# Design review: a nanobody against a putative transcriptional regulator from Acidilobus

Target sequence, possibly one domain of the regulator: MNNARKQLQSPCEVAAREVMPSIRASIAYVLTTEMGLSKYEAARLLGLTPAAISNYLERKRGDKYFDQIVKDPRSMAMVKEAAGLVLVAWFNDKASQRFQYITCTICSSINEAAKRYGCQFLRSLGPAEGLKH

Starting nanobody (VHH): QVQLVESGGGMVQPGGSLRLSCAASGFTIEDYFMIWVRRAPGKGPEWVSSIYGKARFIIYADSVKGRFTISRDNAKNTLYLQMNSLKPEDTALYYCAKAFFDDHELRYDWGQGTQVTVSS

Structure prediction before any mutation:
Amino acid sequence: MNNARKQLQSPCEVAAREVMPSIRASIAYVLTTEMGLSKYEAARLLGLTPAAISNYLERKRGDKYFDQIVKDPRSMAMVKEAAGLVLVAWFNDKASQRFQYITCTICSSINEAAKRYGCQFLRSLGPAEGLKH
Amino acid sequence: QVQLVESGGGMVQPGGSLRLSCAASGFTIEDYFMIWVRRAPGKGPEWVSSIYGKARFIIYADSVKGRFTISRDNAKNTLYLQMNSLKPEDTALYYCAKAFFDDHELRYDWGQGTQVTVSS
């Protein structure tokens, strides 16, 4: 069942299980370790519990692609932008779209199905200054 | 008492430059997230740039990357935004803000704003 499910899953289902935890872990790392927020403050910004933040920081969750994300300068710059966006989301009406574009772009650099066939969500999110033809 | 006073706005031709200042009092800017936000006519607020710590962490909106530079002078307790290669779409009221947590809720102290107008 699990193997057949993996073979039949859409790129977004794979991303939700395999990649998004690593993106969240990277954002939590930036918020706490680089920006100096408490685990409670990071939890409030990300809509998570302080326990979930601790699990990400201890790499109990989100370990799989964490190193790949933080060691790649492009992905890490996008993670830093995403971290900054949660601090300004209230007065940035494009923040939700931009956050999703960032997470989908990182995902497509890692997720083999998204790399191979392209990500429908990136196309539907509208233009981004960083998208090149 | 927290105060933020923006200055340095004005009218400039496309391709020109301006340097905005935000003089802060009542707190130490080095200890907080400092933010530039702009509001263009008929549009909602748009985040421009943020700086935190001793210039260790700086981020820019895509629309201004490579053209704008955020900085601060800790001795003067002043935040800056150097704006180069200005475009008509940069026309807006520019605010600086201090982001902080009060009772675990994210809050902002705002300045009054300074107008930037880019036109022929």

The site is mostly helical. Binder F33 lies against target M35 and L87, while binder V37, P45, Y108 and W110 gather around target F91, in a loop. CDR2 meets target V30, M35 and K80, and CDR3 reaches target Y40, E41, R44 and L45.

All structures and binding effects here are computed predictions, not measurements. Numbering runs sequentially along each chain, without an antibody scheme. Each round changes the baseline, the best binder so far.

Round 1. Under L106V and Y108L, the interface is predicted to become far weaker. In the baseline's CDR3, L106 touches target L45 and L87, while Y108 meets target F91 and hydrogen-bonds to the L87 backbone. The variant cannot be placed reliably. Both replacements are smaller and may fall short of this hydrophobic surface.

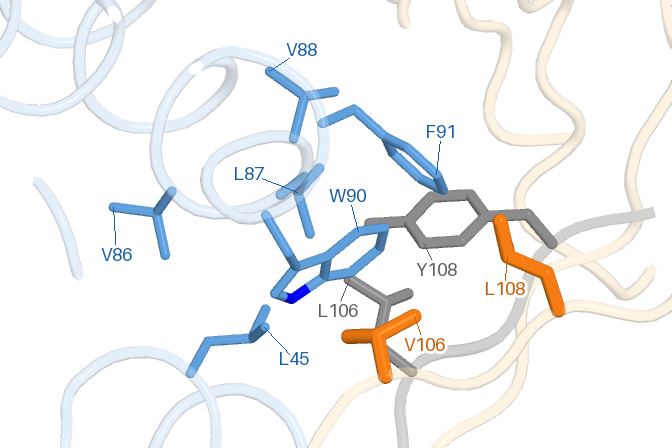
Y108L and L106V near target L45, L87 and F91, with old side chains in gray, new ones in orange and target residues in blue. In every panel, a dashed line is a polar contact in that particular model; the discussion ignores those that don't recur across predictions.

Round 2. With F57Y and F101R, the modelled association seems to deteriorate sharply, leaving no dependable pose. F57 in CDR2 normally rests on target V30, M35 and K80, and F101 in CDR3 on target E41 and L45. Burying a hydroxyl or a charge there may be costly, even with E41 available to pair with arginine.

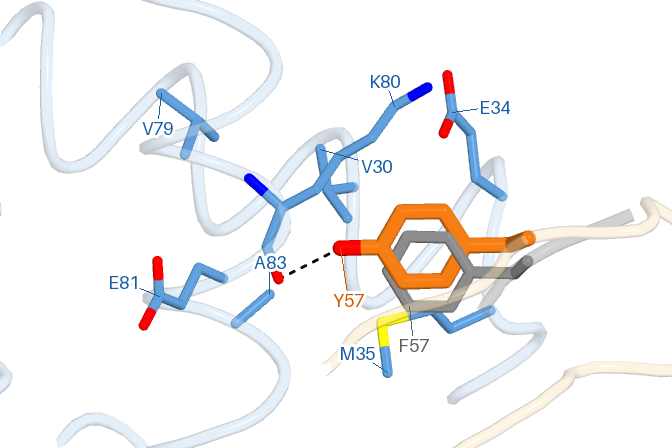
F57Y beside target V30, M35 and K80.

Round 3. F57E with F101I yields a binder expected to grip the target far less firmly than the baseline. Its placement is uncertain. Glutamate would bring a charge toward nonpolar target V30 and M35, and isoleucine lacks the broad ring that covers target E41 and L45. Either could be responsible.

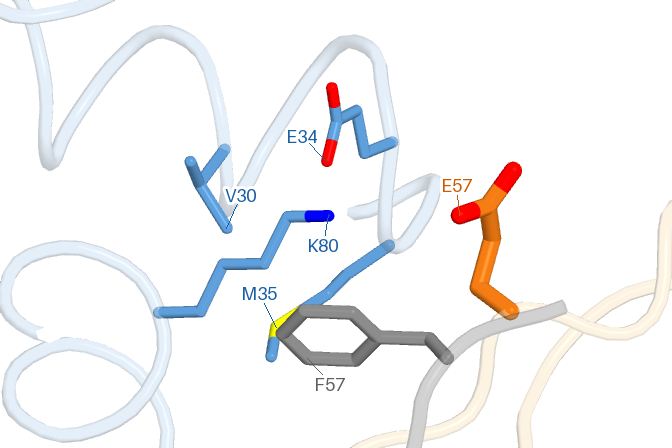
F57E beside target V30, E34, M35 and K80.

Round 4. Under S50F and F101K, the computed interface becomes much weaker, with no trustworthy pose. S50 in CDR2 only grazes target V88, but there may be no room for a ring. Lysine at 101 could complement target E41, yet gives up the aromatic face against target L45.

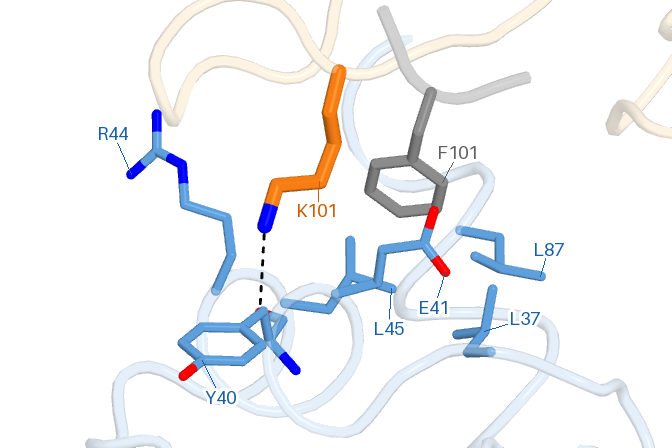
F101K near target L37, E41, R44 and L45.

Round 5. With F57L and Y108F, the predicted association seems to improve, and both changes enter the baseline. L57 keeps target M35 and K80 but loses V30. F108 stays against target F91 without the hydrogen bond to L87, so that bond appears dispensable. These contacts do not explain the gain or show which change supplies it.

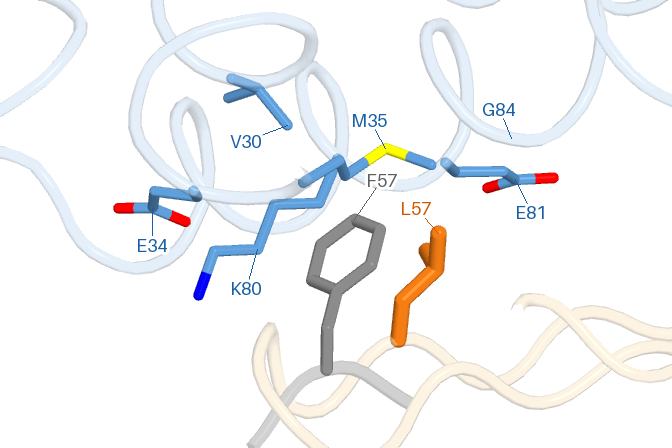
F57L beside target V30, M35 and K80.

Round 6. F101K, H104D and F108L yield a binder predicted to hold the target far less firmly. Three CDR3 rings disappear: F101 from target L37, E41 and L45, H104 from target Y40, and F108 from target F91. No reliable complex emerges, plausibly because so much flat packing surface is removed together.

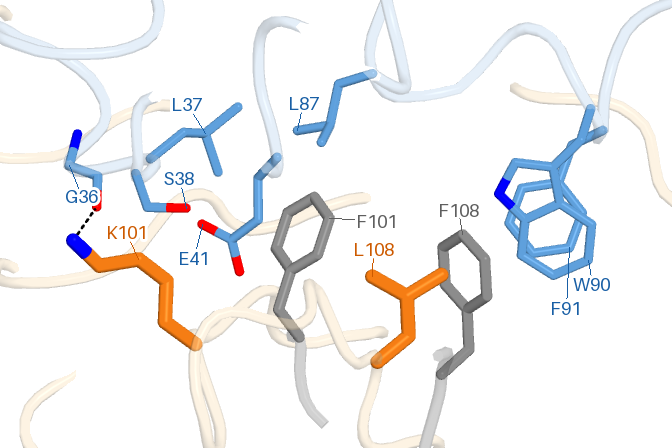
F101K and F108L with target L37, E41, L87 and F91.

Round 7. Under I35W, F101L and L106T, the interface is expected to become far weaker. In the baseline, I35 in CDR1 touches target F91, F101 covers target L37, E41 and L45, and L106 meets target L87. The new contacts cannot be established. Tryptophan may crowd the interface while the smaller CDR3 residues leave gaps.

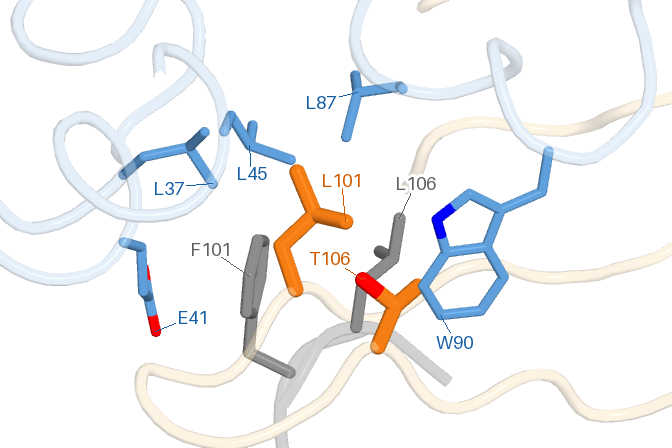
F101L and L106T laid onto the earlier design's pose, near target L37, L45 and L87.

Round 8. With G53P and L57F, the modelled association seems to deteriorate greatly. G53 in CDR2 has no stable partner, whereas P53 brushes target E41. Residue 57 keeps target M35 and trades K80 for G84. The binder shifts, gaining contacts with target R44 and W90, but its framework loses the V37 and P45 packing and the W47 backbone hydrogen bond at target F91. That loss probably outweighs the gains.

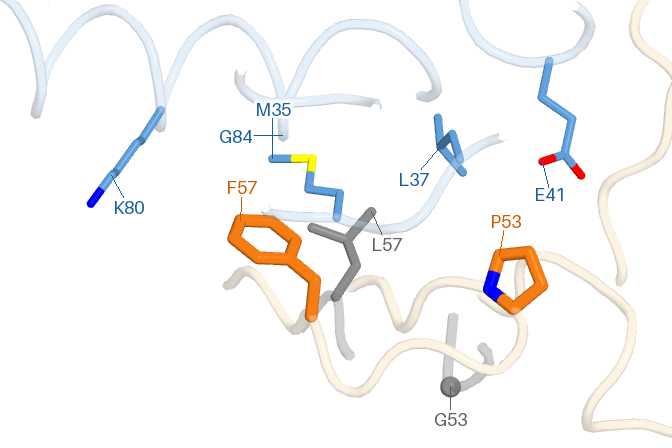
L57F and G53P near target M35, E41, K80 and G84, with the old binder laid onto the new pose.

Round 9. I35S with H104L yields a binder predicted to grip the target more firmly, and both changes carry forward. Residue 35 leaves target F91 and only skims V88. L104 keeps target Y40 and adds E41, while binder L106 regains target L45. The small serine may let its neighbours settle, or leucine may pack better; this round cannot separate the two.

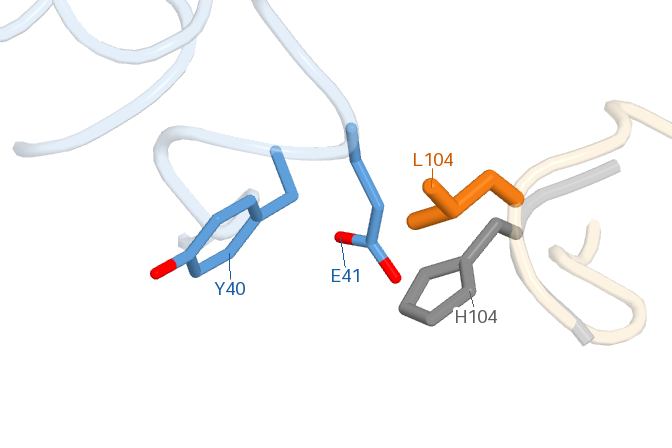
H104L beside target Y40 and E41.

Round 10. Under S50A and L104D, the predicted interface becomes much weaker. Residue 50 loses its faint contact with target V88. D104 makes a backbone hydrogen bond with target R44, but replaces packing against Y40 and E41 with a negative charge near E41, a likely repulsion. The hydrogen bonds from binder W47 to target F91 and binder A55 to target K80 also go. Framework salt bridges to target R98 and E81 appear but do not compensate.

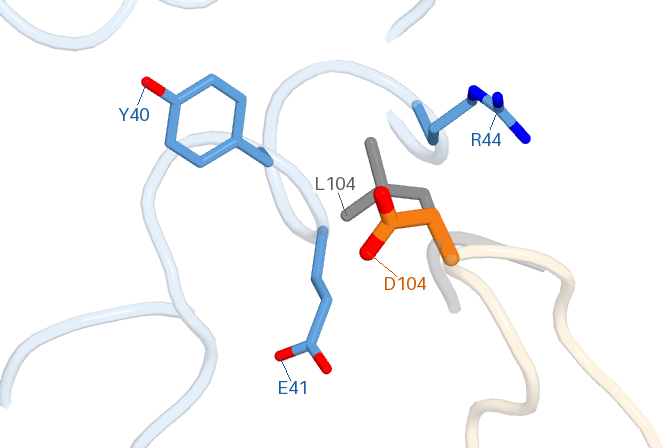
L104D beside target Y40, E41 and R44.

Round 11. With E30S, S35I and L57F, the computed association seems to deteriorate. Binder position 30 has no lasting contact in either form. I35 returns to target F91, and F57 adds target V30 and M35 to K80. However, binder F33 loses target G84 and V88, and binder A55 its hydrogen bond to K80. Added bulk may gain local contacts at the expense of the surrounding fit.

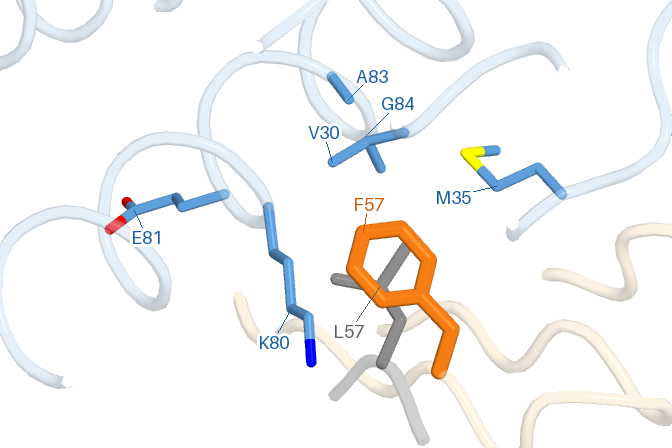
L57F near target V30, M35, K80 and G84.

Round 12. G53P, L57F and L104H yield a binder expected to grip more firmly, and it becomes the baseline. P53 gains target M35, F57 extends from target K80 to A77 and E81, and H104 keeps target Y40 but releases E41. Binder Y52 picks up target V30 and E34 and moves its hydrogen bond from the M35 backbone to that of K80, as binder A55 disengages. This sequence differs from the round 8 variant only by serine in place of isoleucine at 35, so in this setting serine makes the difference, perhaps by leaving room near target F91.

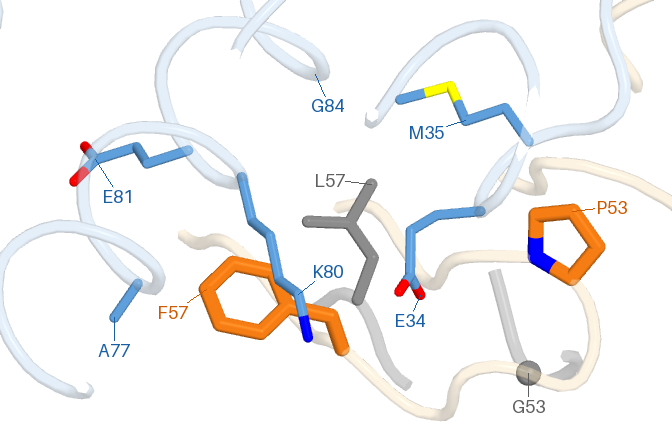
L57F and G53P with target M35, A77, K80 and E81.

Round 13. Under F33I and I59V, the interface is predicted to become far weaker. F33 in CDR1 spans target M35, G84, L87 and V88, whereas I33 reaches only L37 and L87. V59 in CDR2 keeps target G84 but loses E81. The binder moves, breaking the P45 contact and W47 hydrogen bond with target F91, which suggests that the larger side chains help set its orientation.

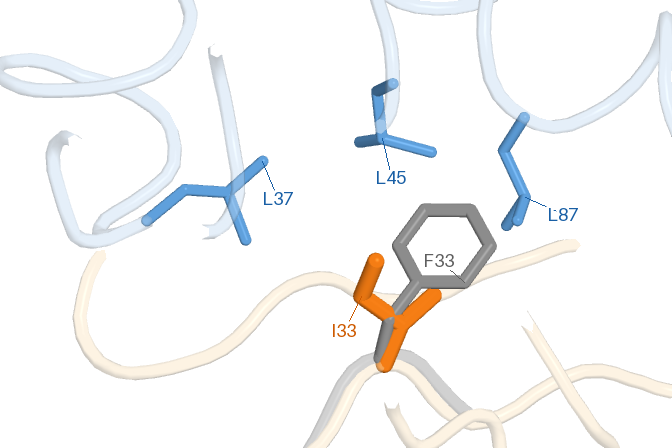
F33I near target L37, L45 and L87, with the old binder laid onto the new pose.

Round 14. With F33L, A55I and F108L, the modelled association seems to deteriorate severely, and no credible pose remains. A55 in CDR2 has no steady partner to lose. The likelier cost is removing the F33 ring from target M35, G84, L87 and V88 together with the F108 ring from target F91.

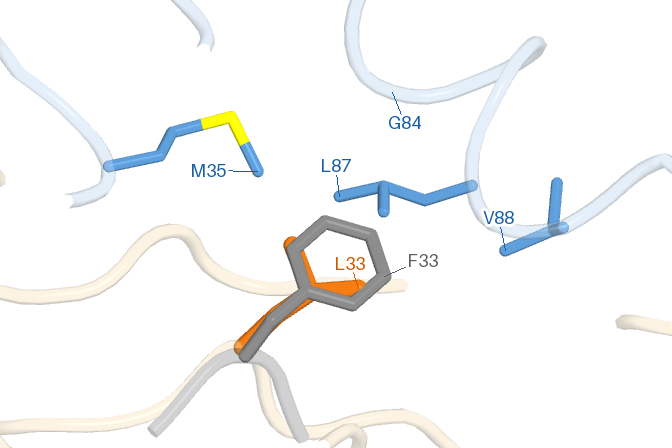
F33L beside target M35, G84, L87 and V88.

Round 15. A55V with F108N yields a binder predicted to grip far less firmly. Its position on the target is unresolved. Small, polar asparagine is probably a poor substitute for the ring against target F91, although branched valine could also disturb CDR2 without touching the target.

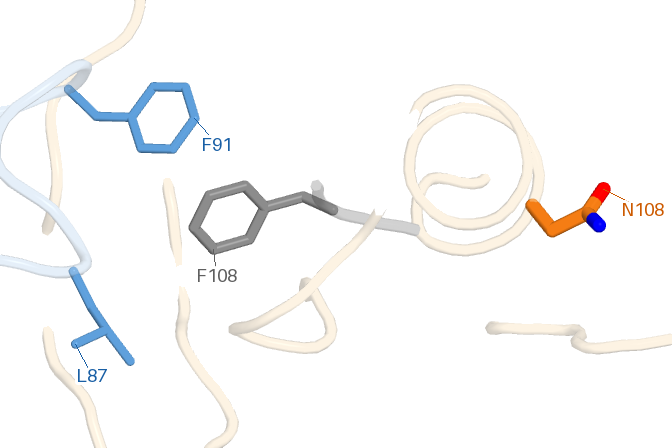
F108N laid onto the earlier design's pose, beside target L87 and F91.

Round 16. Under F33W, S35W and F108M, the computed interface becomes much weaker. W33 keeps target L87 but exchanges M35, G84 and V88 for L37. W35 presses against target L87, V88 and F91, where serine hardly reached, and M108 still meets F91. Binder W47 loses target L85, and binder Y52 loses target V30 and E34, as though the tryptophans prop the surfaces apart.

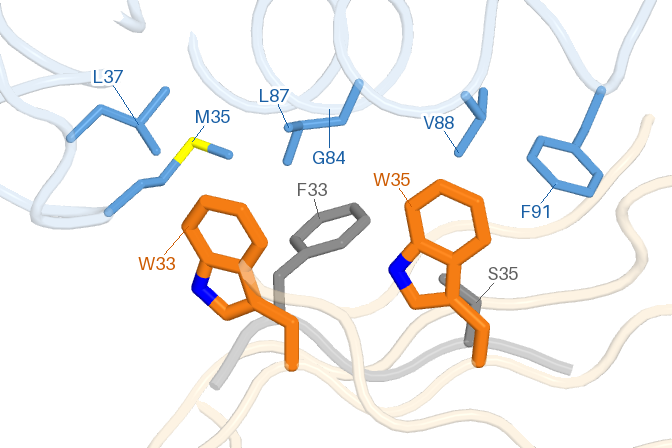
F33W and S35W with target M35, L37, L87, V88 and F91.

Round 17. With Y32S and H104L, the predicted association seems to hold, and the baseline stays unchanged. Position 32 in CDR1 makes no consistent contact either way. L104 again adds target E41 to Y40, without evident benefit, hinting that I35S mattered more in round 9.

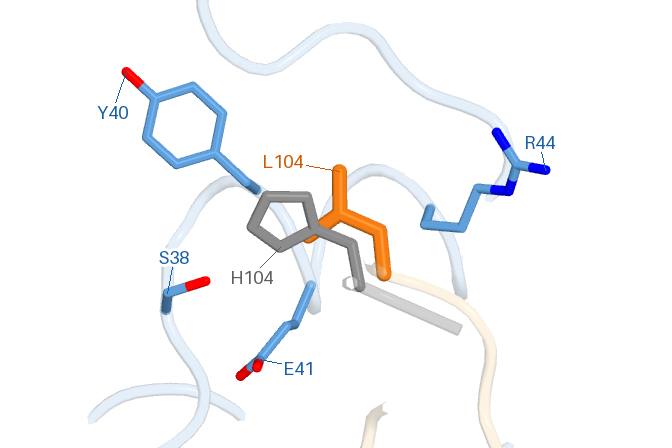
H104L near target S38, Y40, E41 and R44.

Round 18. F57L, H104A and E105D yield a binder expected to hold the target far less firmly. L57 retains target K80 but loses A77 and E81. A104 touches target Y40 and now R44, and D105 preserves the salt bridge to R44. Binder Y52 stops packing against target V30 and K80 and hydrogen-bonds to the G84 backbone. A loosened CDR2 is a plausible cause, though the shorter CDR3 side chains may contribute.

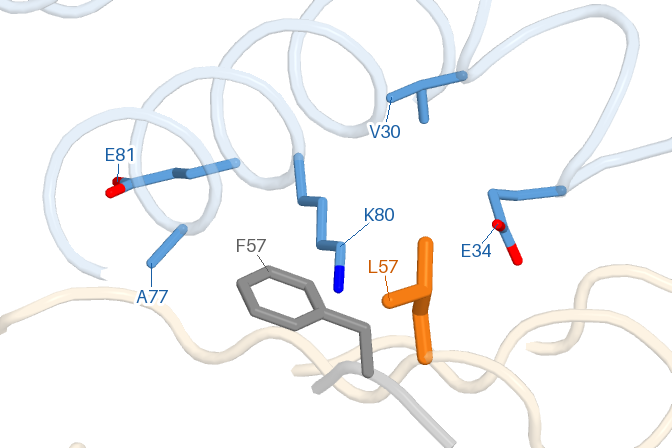
F57L near target V30, A77, K80 and E81.

The best design overall comes from round 12. It differs from the start by I35S, G53P and Y108F, is predicted to bind far better, and has a confidently modelled interface.

Final nanobody: QVQLVESGGGMVQPGGSLRLSCAASGFTIEDYFMSWVRRAPGKGPEWVSSIYPKARFIIYADSVKGRFTISRDNAKNTLYLQMNSLKPEDTALYYCAKAFFDDHELRFDWGQGTQVTVSS

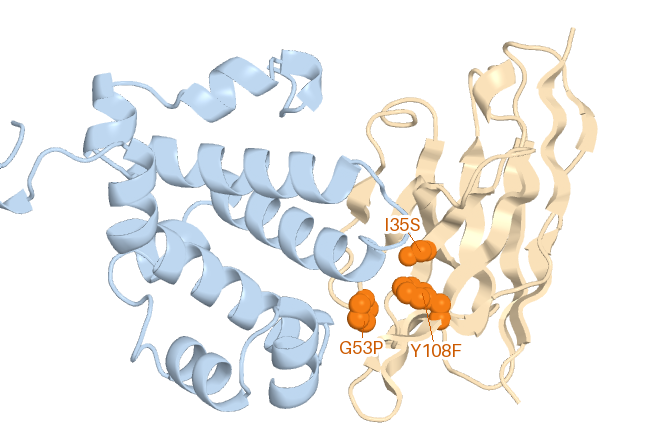
The whole final complex, with the target pale blue, the binder pale orange and side chains that differ from the start as orange spheres.

The predictions favor a hydrophobic enclosure for target F91, built from binder V37, P45, W47, F108 and W110, with a backbone hydrogen bond from W47. They also favor phenylalanine at binder 33 over target M35, G84, L87 and V88, phenylalanine at 101 over target L37, E41 and L45, and leucine at 106 between target L45 and L87. Small serine at binder 35 has the most direct support. Alongside it, binder Y52, P53 and F57 cover the surface around target M35 and K80. Binder 104 accepts histidine or leucine against target Y40, and binder E105 pairs with target R44.

The predictions disfavor bulk at binder 35, polar replacements at 57, shorter residues at 106, an acid at 104 beside target E41, and loss of the rings at 33, 101 or 108. Those changes always come with others, so most of the individual warnings are inferences. Extra contacts or salt bridges are not expected to pay when they loosen the hold on target F91.